Mutating a nanobody against an Enterococcus cecorum DUF3284 protein

The target is a DUF3284 domain-containing protein from Enterococcus cecorum.

Target sequence: MKVTRTIPVTSDEFYDCIENEVMQHAQSKKIHSGLTYNILNKKSGINTTIHIIEYTRHQCYSFTFSSLSENITISYHTEETEDGLKIKMEQIIDGYETKKMNKIFKWFSDGVYLGRMTDTIFEMQKKIEKQRKVV

Starting nanobody, numbered sequentially along the chain: QVQLQESGGGLVQPGGSLRLSCTASESIVFPLIMGWYRQISGKERELVARIRAVSGSTDYSDSVKGRFTITRDNTKNTVYLQMNSLKRGDTAVYYCNALGLTPLVPREIWGQGTQVTVSS

Predicted complex (target, then binder):
């Protein structure tokens, strides 16, 4: 599933947000392609594995999130434009396309996921805008 | 902030039934593992039931197997716990849990808890 939105942020702001979030959870001082780290959720005991497939600042952030045999790949591709940062977000959910659903339920389900992806991009914008006000 | 809203707790007699529900109040990009944990007074929080978003496969603690059923509605971001044949030993605070992907990193989210009391 894919969505594209242009938001009024800079590429530096977007990638700084990524790096700040990732470095809080990884024991690496630098994000790179191939970085793998784990988050142990102490209260639930659930281990989550993150594998960074590709990281190129100002271009791409792509990762796989795995927990309890559920697996998702998220990819962000970005391009600065006159109107702001163009963000193409892709989500691949392991087993979703092969899951048995009638066509009407699948169409509705796809719409829910696309809506959530769009909201995610706008939540990123709101977070960046709040950070500007602190400066 | 993403929040989990729990409902359905209360006082019930032994042998009775309750249905808990939990709804995420904000978008979690997902997919999620959602579930219920409980804390019996004086003990640590323990798994009751959890369900995987895509496969639909479930895990139950041995103490609730055959009595409790977890179900999920992905379109509503809601998980349900049907609790049948309740025993005094089921008295606890029940916490909803979701493991969700926020857009950049995974996060674990907990509800505030709902009291279930099994007493005559």
């Amino acid at each position: 599933m894919k969505v594209t939105r242009t938001i009024p942020v800079t590429s530096d702001e977007f990638y700084d947000c990524i790096e700040n979030e990732v470095m809080q959870h990884a024991q690496s001082k630098k994000i790179h392609s191939g970085l793998t780290y784990n988050i142990l959720n102490k209260k639930s005991g659930i281990n989550t594995t993150i594998h960074i497939i590709e990281y190129t600042r100002h271009q791409c952030y792509s990762f796989t999130f795995s927990s309890l045999s559920e697996n998702i790949t998220i990819s962000y591709h970005t391009e600065e434009t006159e109107d702001g940062l163009k963000i193409k977000m892709e989500q691949i959910i392991d087993g979703y396309e092969t899951k048995k659903m009638n066509k009407i339920f699948k169409w509705f389900s796809d719409g829910v996921y696309l809506g959530r992806m769009t909201d995610t991009i706008f939540e990123m914008q709101k977070k960046i805008e709040k950070q500007r006000k602190v400066v | 902030q993403v929040q989990l809203q729990e409902s359905g707790g209360g006082l019930v007699q032994p042998g009775g039934s309750l249905r808990l529900s939990c709804t995420a109040s904000e978008s979690i990009v997902f997919p999620l593992i959602m579930g219920w944990y409980r804390q019996i007074s004086g003990k640590e929080r323990e798994l009751v039931a959890r369900i995987r978003a895509v496969s639909g496969s479930t895990d139950y603690s041995d103490s609730v197997k055959g009595r409790f059923t977890i179900t999920r509605d992905n379109t509503k971001n809601t998980v349900y716990l049907q609790m049948n044949s309740l025993k005094r030993g089921d008295t606890a605070v029940y916490y909803c849990n979701a493991l969700g992907l926020t857009p950049l990193v995974p996060r674990e989210i907990w509800g505030q808890g709902t009291q279930v009391t099994v007493s005559s």

All structures here, and all gains, losses and ties, are computed rather than measured.

Q: The first step is Phe30→Met/Leu104→Phe. Binder Phe30 touches target Ile93 and Tyr113, while Leu104, in CDR3, touches target Cys17, Ile18, Glu21 and Met124. Is the mutant predicted to beat the starting design?

A: Yes, it's the better predicted binder and becomes the reference, the design that further mutations build on. Met30 meets target Gln91, Arg116 and Met117. Phe104 keeps leucine's partners and adds target Phe14, Lys127 and Ile128. The ring may fill this helical pocket more fully, though either mutation could be responsible.

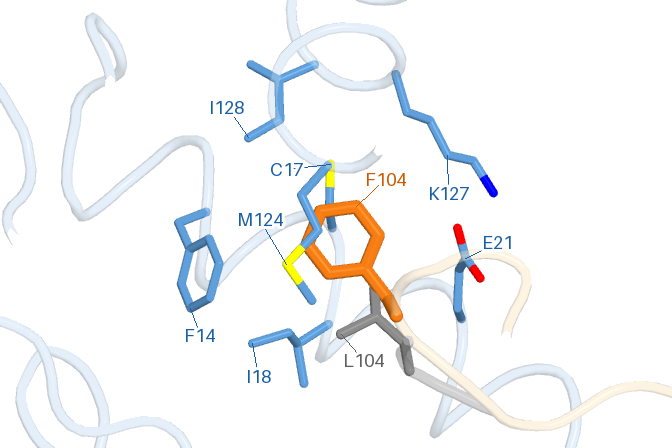
Leu104→Phe, with the old side chain gray, the new one orange, and target residues including Phe14, Ile18 and Met124 blue. In every panel, a dashed line is a polar contact in that particular model; the discussion ignores those that don't recur across predictions.

Q: Binder Arg52 hydrogen-bonds to the backbone of target Leu68 and touches Glu70. Binder Leu101 rests on target Phe63, Phe65 and Ile74. Does Arg52→Gly/Leu101→Arg give tighter, looser or unchanged predicted binding?

A: Far looser, the prediction says. Gly52 loses the hydrogen bond, and Arg101 gives up target Phe63 while bonding to Gln91 and Thr120. Either loss could matter.

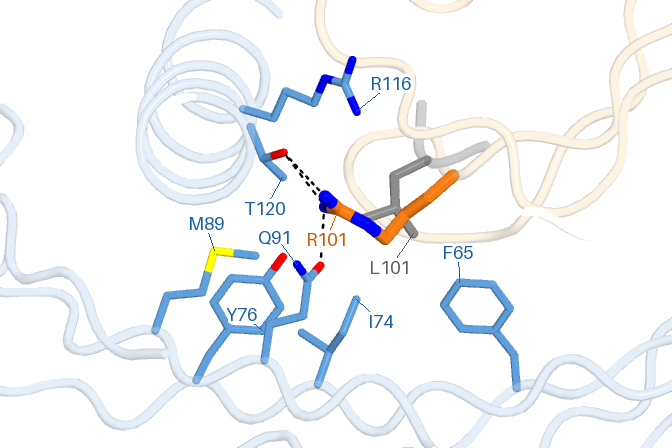
Leu101→Arg beside target Phe65, Ile74, Gln91 and Thr120.

Q: Binder Glu26 grazes target Glu123 and Lys126, while Val54, in CDR2, lies against target Ile93 and Tyr96 and bonds through its backbone to Lys99. Would Glu26→Asp/Val54→Ser make a stronger or weaker predicted binder?

A: Weaker, as modelled. The binder shifts, Asp26 has no lasting partner, and Ser54 meets target Tyr113 instead. Small, polar serine may be a poor substitute on valine's hydrophobic patch.

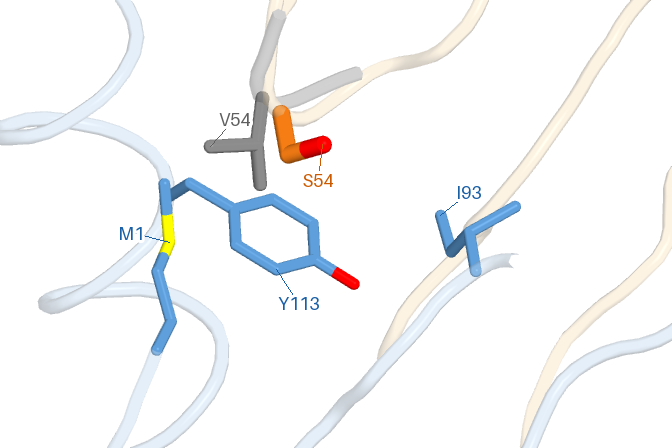
Val54→Ser near target Ile93 and Tyr113, with the old binder overlaid on the new pose.

Q: Binder Leu99, in CDR3, sits against target Thr48. Is Leu99→Arg expected to make binding less effective?

A: Yes, predicted binding is much less effective. Arg99 reaches target Phe65 and Ser67 and forms a salt bridge with Glu70, but the binder moves and sheds contacts with target Ser44, Leu68 and Gln91. Accommodating the long, charged side chain seems to cost more than the bridge returns.

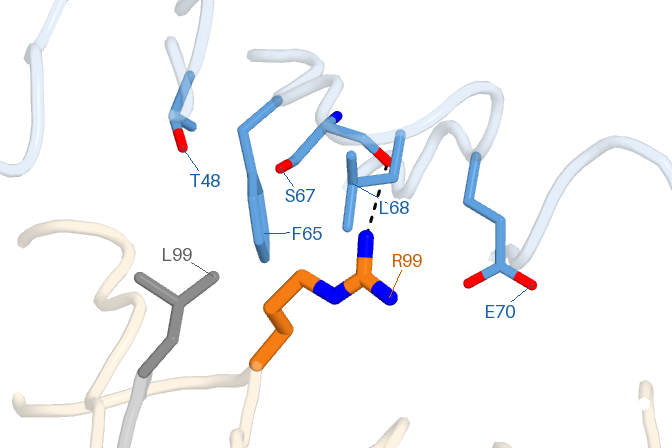
Leu99→Arg among target Thr48, Phe65, Ser67 and Glu70.

Q: Binder Ile33 touches target Ser67 and Leu68, and binder Pro106 touches target Ile50, Phe63 and Phe65. Is Ile33→Met/Pro106→Leu predicted to improve on the reference?

A: No, it's a poorer predicted binder. Met33 only brushes the target, and Leu106 trades target Phe63 for Ile39. The more flexible replacements may fit less snugly.

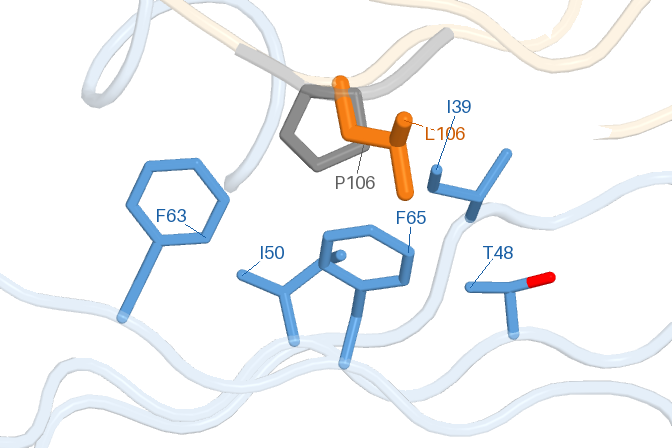
Pro106→Leu beside target Ile39, Ile50, Phe63 and Phe65.

Q: Binder Pro103, in CDR3, leans on Glu123 and Met124 in a target helix. What is the computed verdict on Pro103→Ala: tighter, looser or the same?

A: Predicted binding is tighter, and this becomes the reference. Ala103 keeps only target Met124, but CDR1 gains contacts, including a salt bridge from Glu26 to target Arg116 and a backbone hydrogen bond from Ser27 to target Thr120. Removing proline's rigid ring may let the loops settle better along the helix.

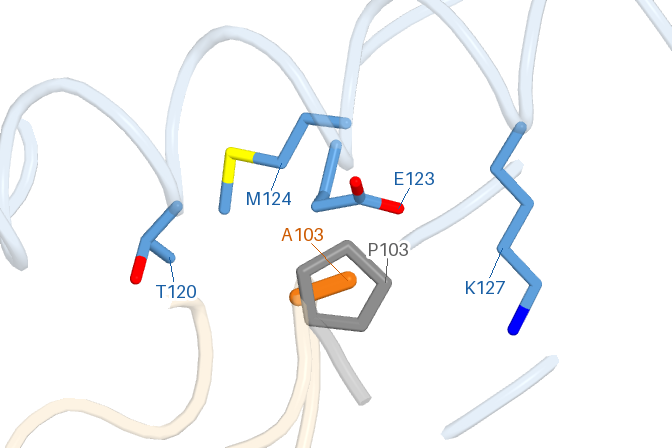
Pro103→Ala beside target Thr120, Glu123, Met124 and Lys127.

Q: Binder Leu99 still touches target Thr48, while binder Glu108 touches target Asn41 and hydrogen-bonds to Ser44. Would Leu99→Phe/Glu108→Ser strengthen or weaken predicted binding?

A: Predicted binding weakens. Phe99 adds target Phe65, and Ser108 bonds to target Asn41 in place of Ser44. Serine may be too short to preserve that link, or the ring may be an awkward fit.

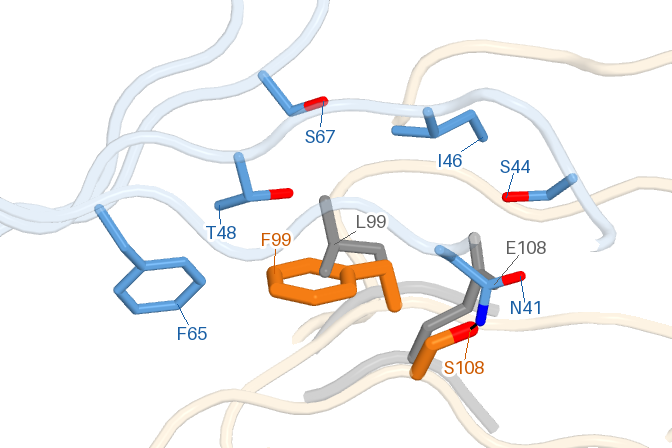
Leu99→Phe/Glu108→Ser near target Asn41, Ser44, Thr48 and Phe65.

Q: Binder Leu32, in CDR1, spans target Phe65, Ser66, Glu70, Asn71 and Ile72. Does Leu32→Ile make the modelled binder less effective?

A: Yes, it is predicted to be less effective. Ile32 loses target Ser66 and Asn71, and polar links to target Arg116 and Lys99 disappear elsewhere. Branching nearer the backbone probably shortens its reach, though the cost may depend on the surrounding loop.

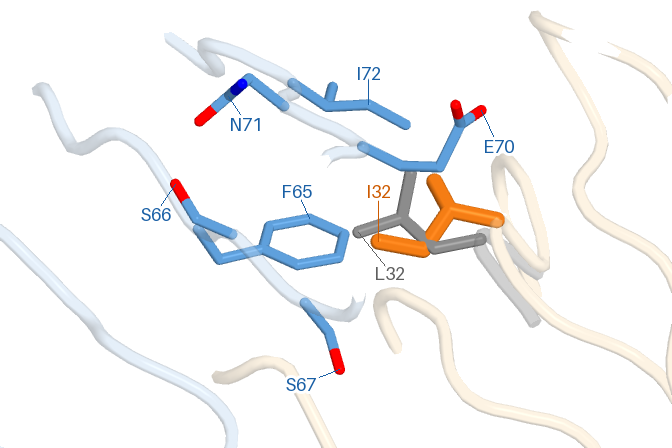
Leu32→Ile against target Phe65, Ser66, Asn71 and Ile72.

Q: Binder Leu101 covers Phe63, Phe65 and Ile74 on the target's strands. Is the Leu101→Ile version a better predicted binder than the reference?

A: No, it is computed to be poorer. Ile101 misses target Phe63, and several CDR1 contacts go too. Both side chains are hydrophobic and equal in size, so shape is the likely explanation.

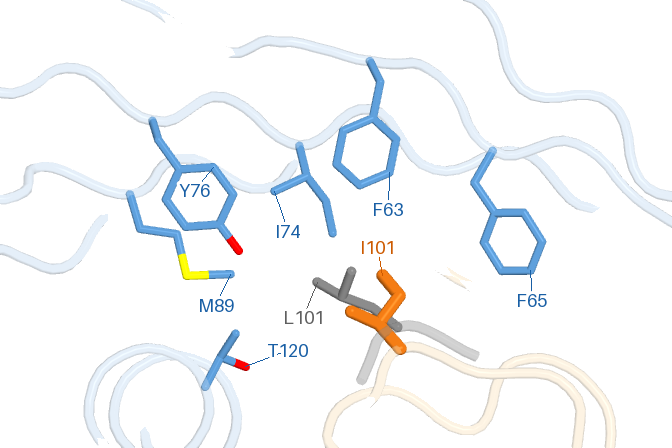
Leu101→Ile beside target Phe63, Phe65 and Ile74.

Q: Binder Leu101 holds that same patch, and binder Phe104 nestles among target Phe14, Cys17, Ile18, Met124, Lys127 and Ile128. Is predicted binding tighter, looser or the same with Leu101→Phe/Phe104→Ile?

A: Looser, by the prediction. Phe101 retains leucine's partners, but Ile104 loses target Phe14, Lys127 and Ile128. An underfilled pocket is plausible, although this step doesn't separate the mutations.

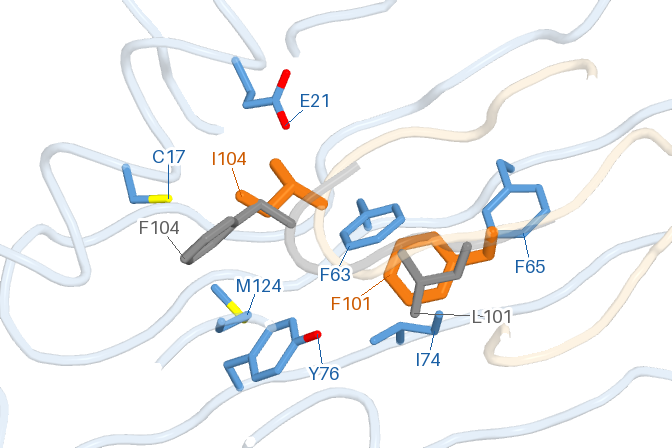
Leu101→Phe/Phe104→Ile among target Cys17, Phe63, Phe65 and Met124.

Q: Binder Arg50, in CDR2, lies against Leu68 in a target loop. With Arg50→Gln, would you expect a stronger or weaker binder?

A: A weaker one is predicted. Gln50 hardly reaches target Leu68, and CDR1 loses links to target Arg116 and Thr120. Arginine's long hydrocarbon stem probably offers packing that glutamine cannot match.

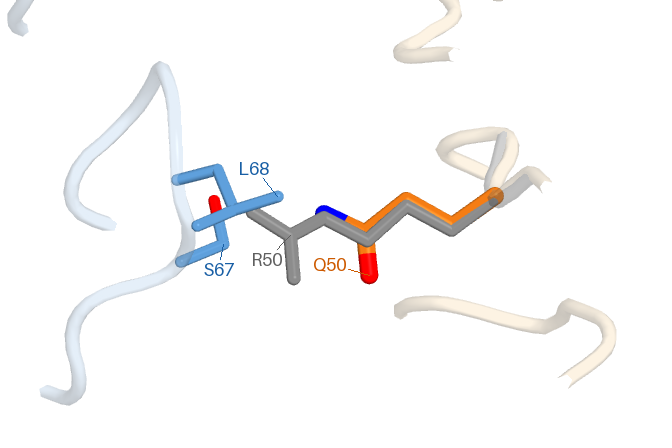
Arg50→Gln near target Ser67 and Leu68, with the old binder overlaid on the new pose.

Q: Binder Asn97 skims target Ser44 and Ile46, and binder Leu101 contacts target Phe63, Phe65 and Ile74. Is Asn97→His/Leu101→Thr predicted to make binding less effective?

A: Yes, modelled binding is less effective. His97 settles against target Ser44, but Thr101 keeps only target Ile74. Losing both aromatic partners likely outweighs the added contact.

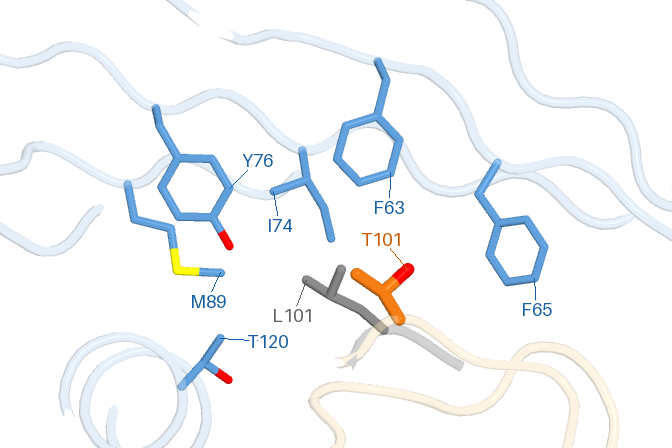
Leu101→Thr beside target Phe63, Phe65 and Ile74.

Q: Binder Val29 touches target Arg116, Met117 and Thr120, and binder Met30 now touches target Ile72, Ile93 and Tyr113. Does Val29→Asn/Met30→Phe give a better predicted binder?

A: No, the two are predicted to be on par, so the reference stays. Asn29 hydrogen-bonds to target Gln91 and Phe30 adds target Tyr96, perhaps offsetting valine's lost packing.

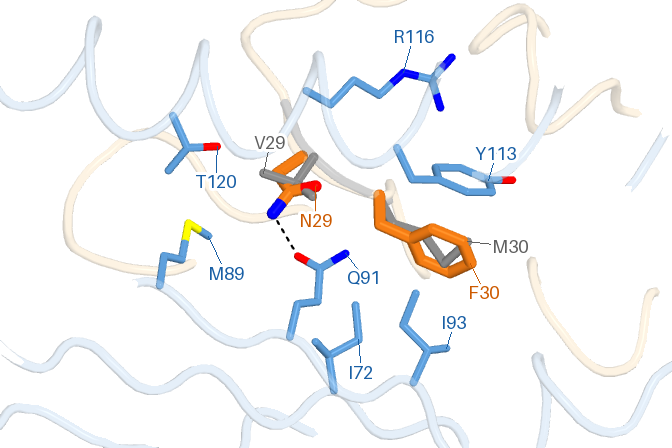
Val29→Asn/Met30→Phe among target Gln91, Ile93, Tyr113 and Arg116.

Q: Binder Ile28 only grazes target Arg116, while its neighbor Val29 rests on target Arg116, Met117 and Thr120. What is the prediction for Ile28→Phe/Val29→Phe: tighter, looser or the same?

A: Predicted binding is tighter, and both mutations join the reference. Phe28 lies along target Asp119, Thr120 and Glu123, with a backbone hydrogen bond to Thr120, while Phe29 just brushes target Arg116. Binder Ser27 now bonds to target Asp119. The rearranged loop seems to suit this helix, though neither mutation can claim the gain alone.

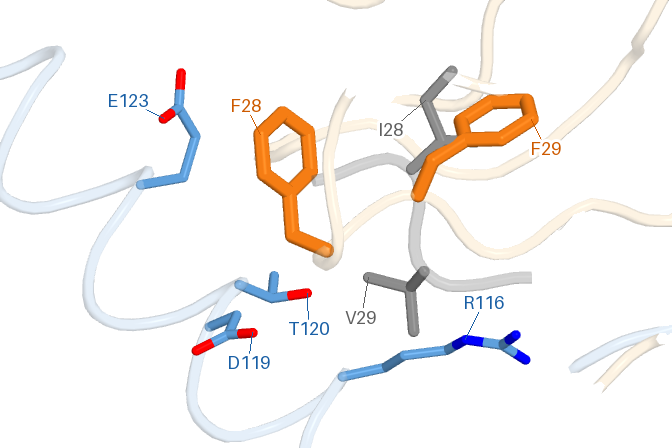
Ile28→Phe/Val29→Phe along target Arg116, Asp119, Thr120 and Glu123, with the old binder overlaid on the new pose.

Q: Binder Arg50 touches target Leu68, and binder Glu108 engages target Asn41 and Ser44. Would Arg50→Asn/Glu108→Leu leave the modelled binder stronger or weaker?

A: Weaker, as computed. Asn50 has no stable contact, and Leu108 moves to target Ile39. Asparagine is probably too short, and leucine's side chain cannot replace glutamate's hydrogen bond.

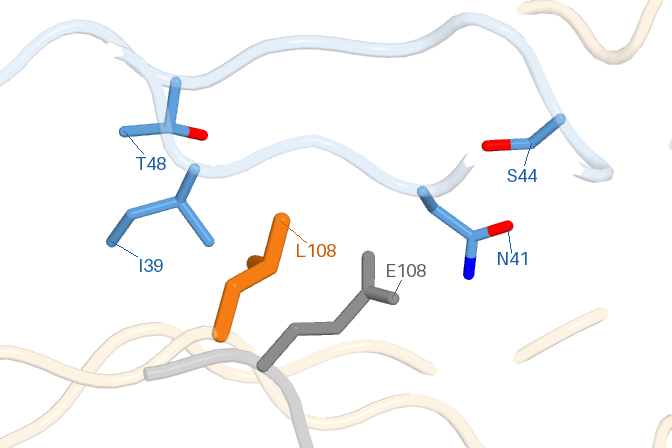
Glu108→Leu near target Ile39, Asn41 and Ser44.

Q: Binder Leu99 meets target Thr48, and binder Leu101 meets target Phe63, Phe65 and Ile74. Is Leu99→Gln/Leu101→Lys expected to make the binder less effective?

A: No, it is predicted to be about equally effective, and the reference stands. Gln99 touches target Ile46 and hydrogen-bonds to Thr48. Lys101 keeps all of leucine's partners and bonds to target Tyr76. Its carbon chain apparently stands in for leucine while its charged tip finds a polar partner.

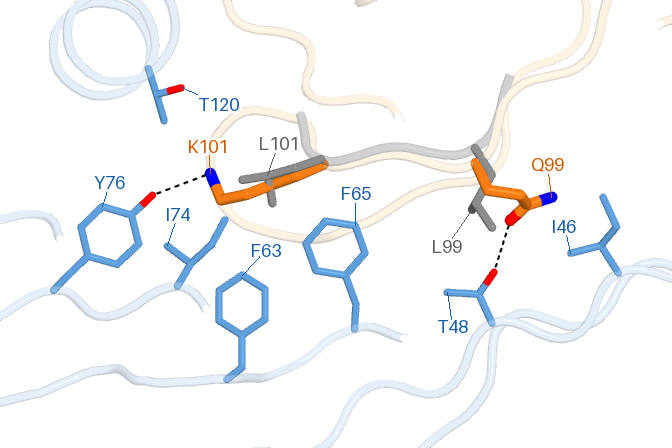
Leu99→Gln/Leu101→Lys among target Ile46, Thr48, Phe63 and Tyr76.

Q: Binder Leu32 now spans target Phe65 to Ser67 and Glu70 to Ile72. On this reference, does Leu32→Ile give a better predicted binder?

A: No, the predictions are on par, and leucine stays. Ile32 again keeps only target Phe65, Glu70 and Ile72. Those contacts don't explain why the earlier penalty vanishes, though the altered CDR1 may play a part.

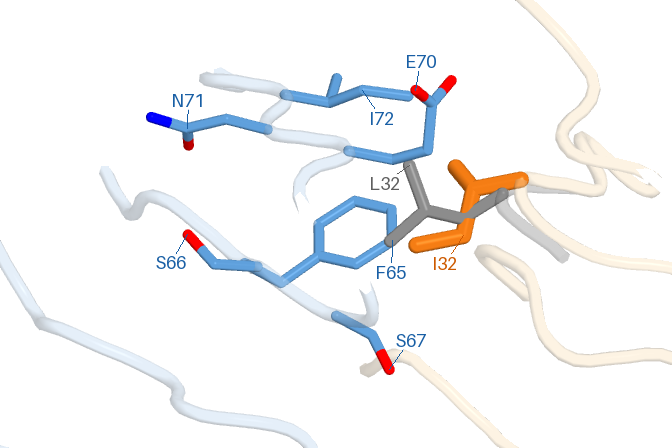
Leu32→Ile beside target Phe65, Ser67, Glu70 and Ile72.

The best design overall carries Ile28→Phe/Val29→Phe/Phe30→Met/Pro103→Ala/Leu104→Phe. It is predicted to bind far better than the start, with a confidently modelled interface.

Final sequence: QVQLQESGGGLVQPGGSLRLSCTASESFFMPLIMGWYRQISGKERELVARIRAVSGSTDYSDSVKGRFTITRDNTKNTVYLQMNSLKRGDTAVYYCNALGLTAFVPREIWGQGTQVTVSS

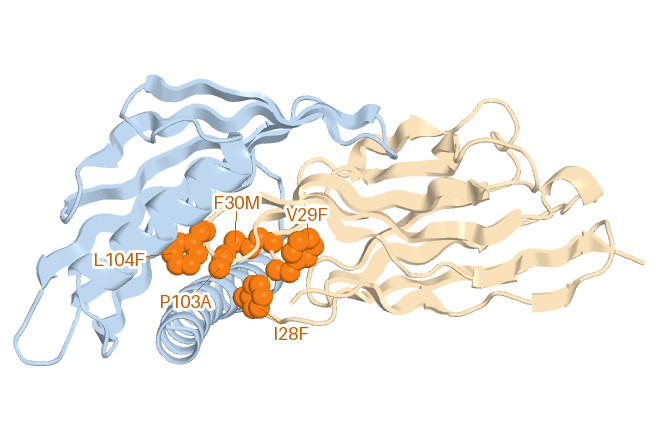
The final complex, with the target pale blue, the binder pale orange, and side chains that differ from the start as orange spheres.

What does this target want? The predictions favor a largely hydrophobic CDR3, with an aromatic ring at binder position 104 between the target's helices and alanine rather than proline at 103. Binder position 101 appears to need a side chain that covers target Phe63, Phe65 and Ile74. Leucine does so, as does lysine when paired with binder Gln99. In CDR1, the favored combination is Phe28, Phe29 and Met30, with the first ring lying along the target helix around Thr120.

Around that core, the predictions favor keeping binder Arg50 and Arg52 at target Leu68, binder Val54 at target Ile93, and binder Glu108 bonded to target Ser44, though only Arg50 is tested alone. They argue against arginine at binder position 99, shorter side chains at 50, and isoleucine or threonine at 101, while isoleucine at 32 is neutral at best. Polar side chains seem acceptable where they preserve the packing, but a new salt bridge is no guarantee of better predicted binding.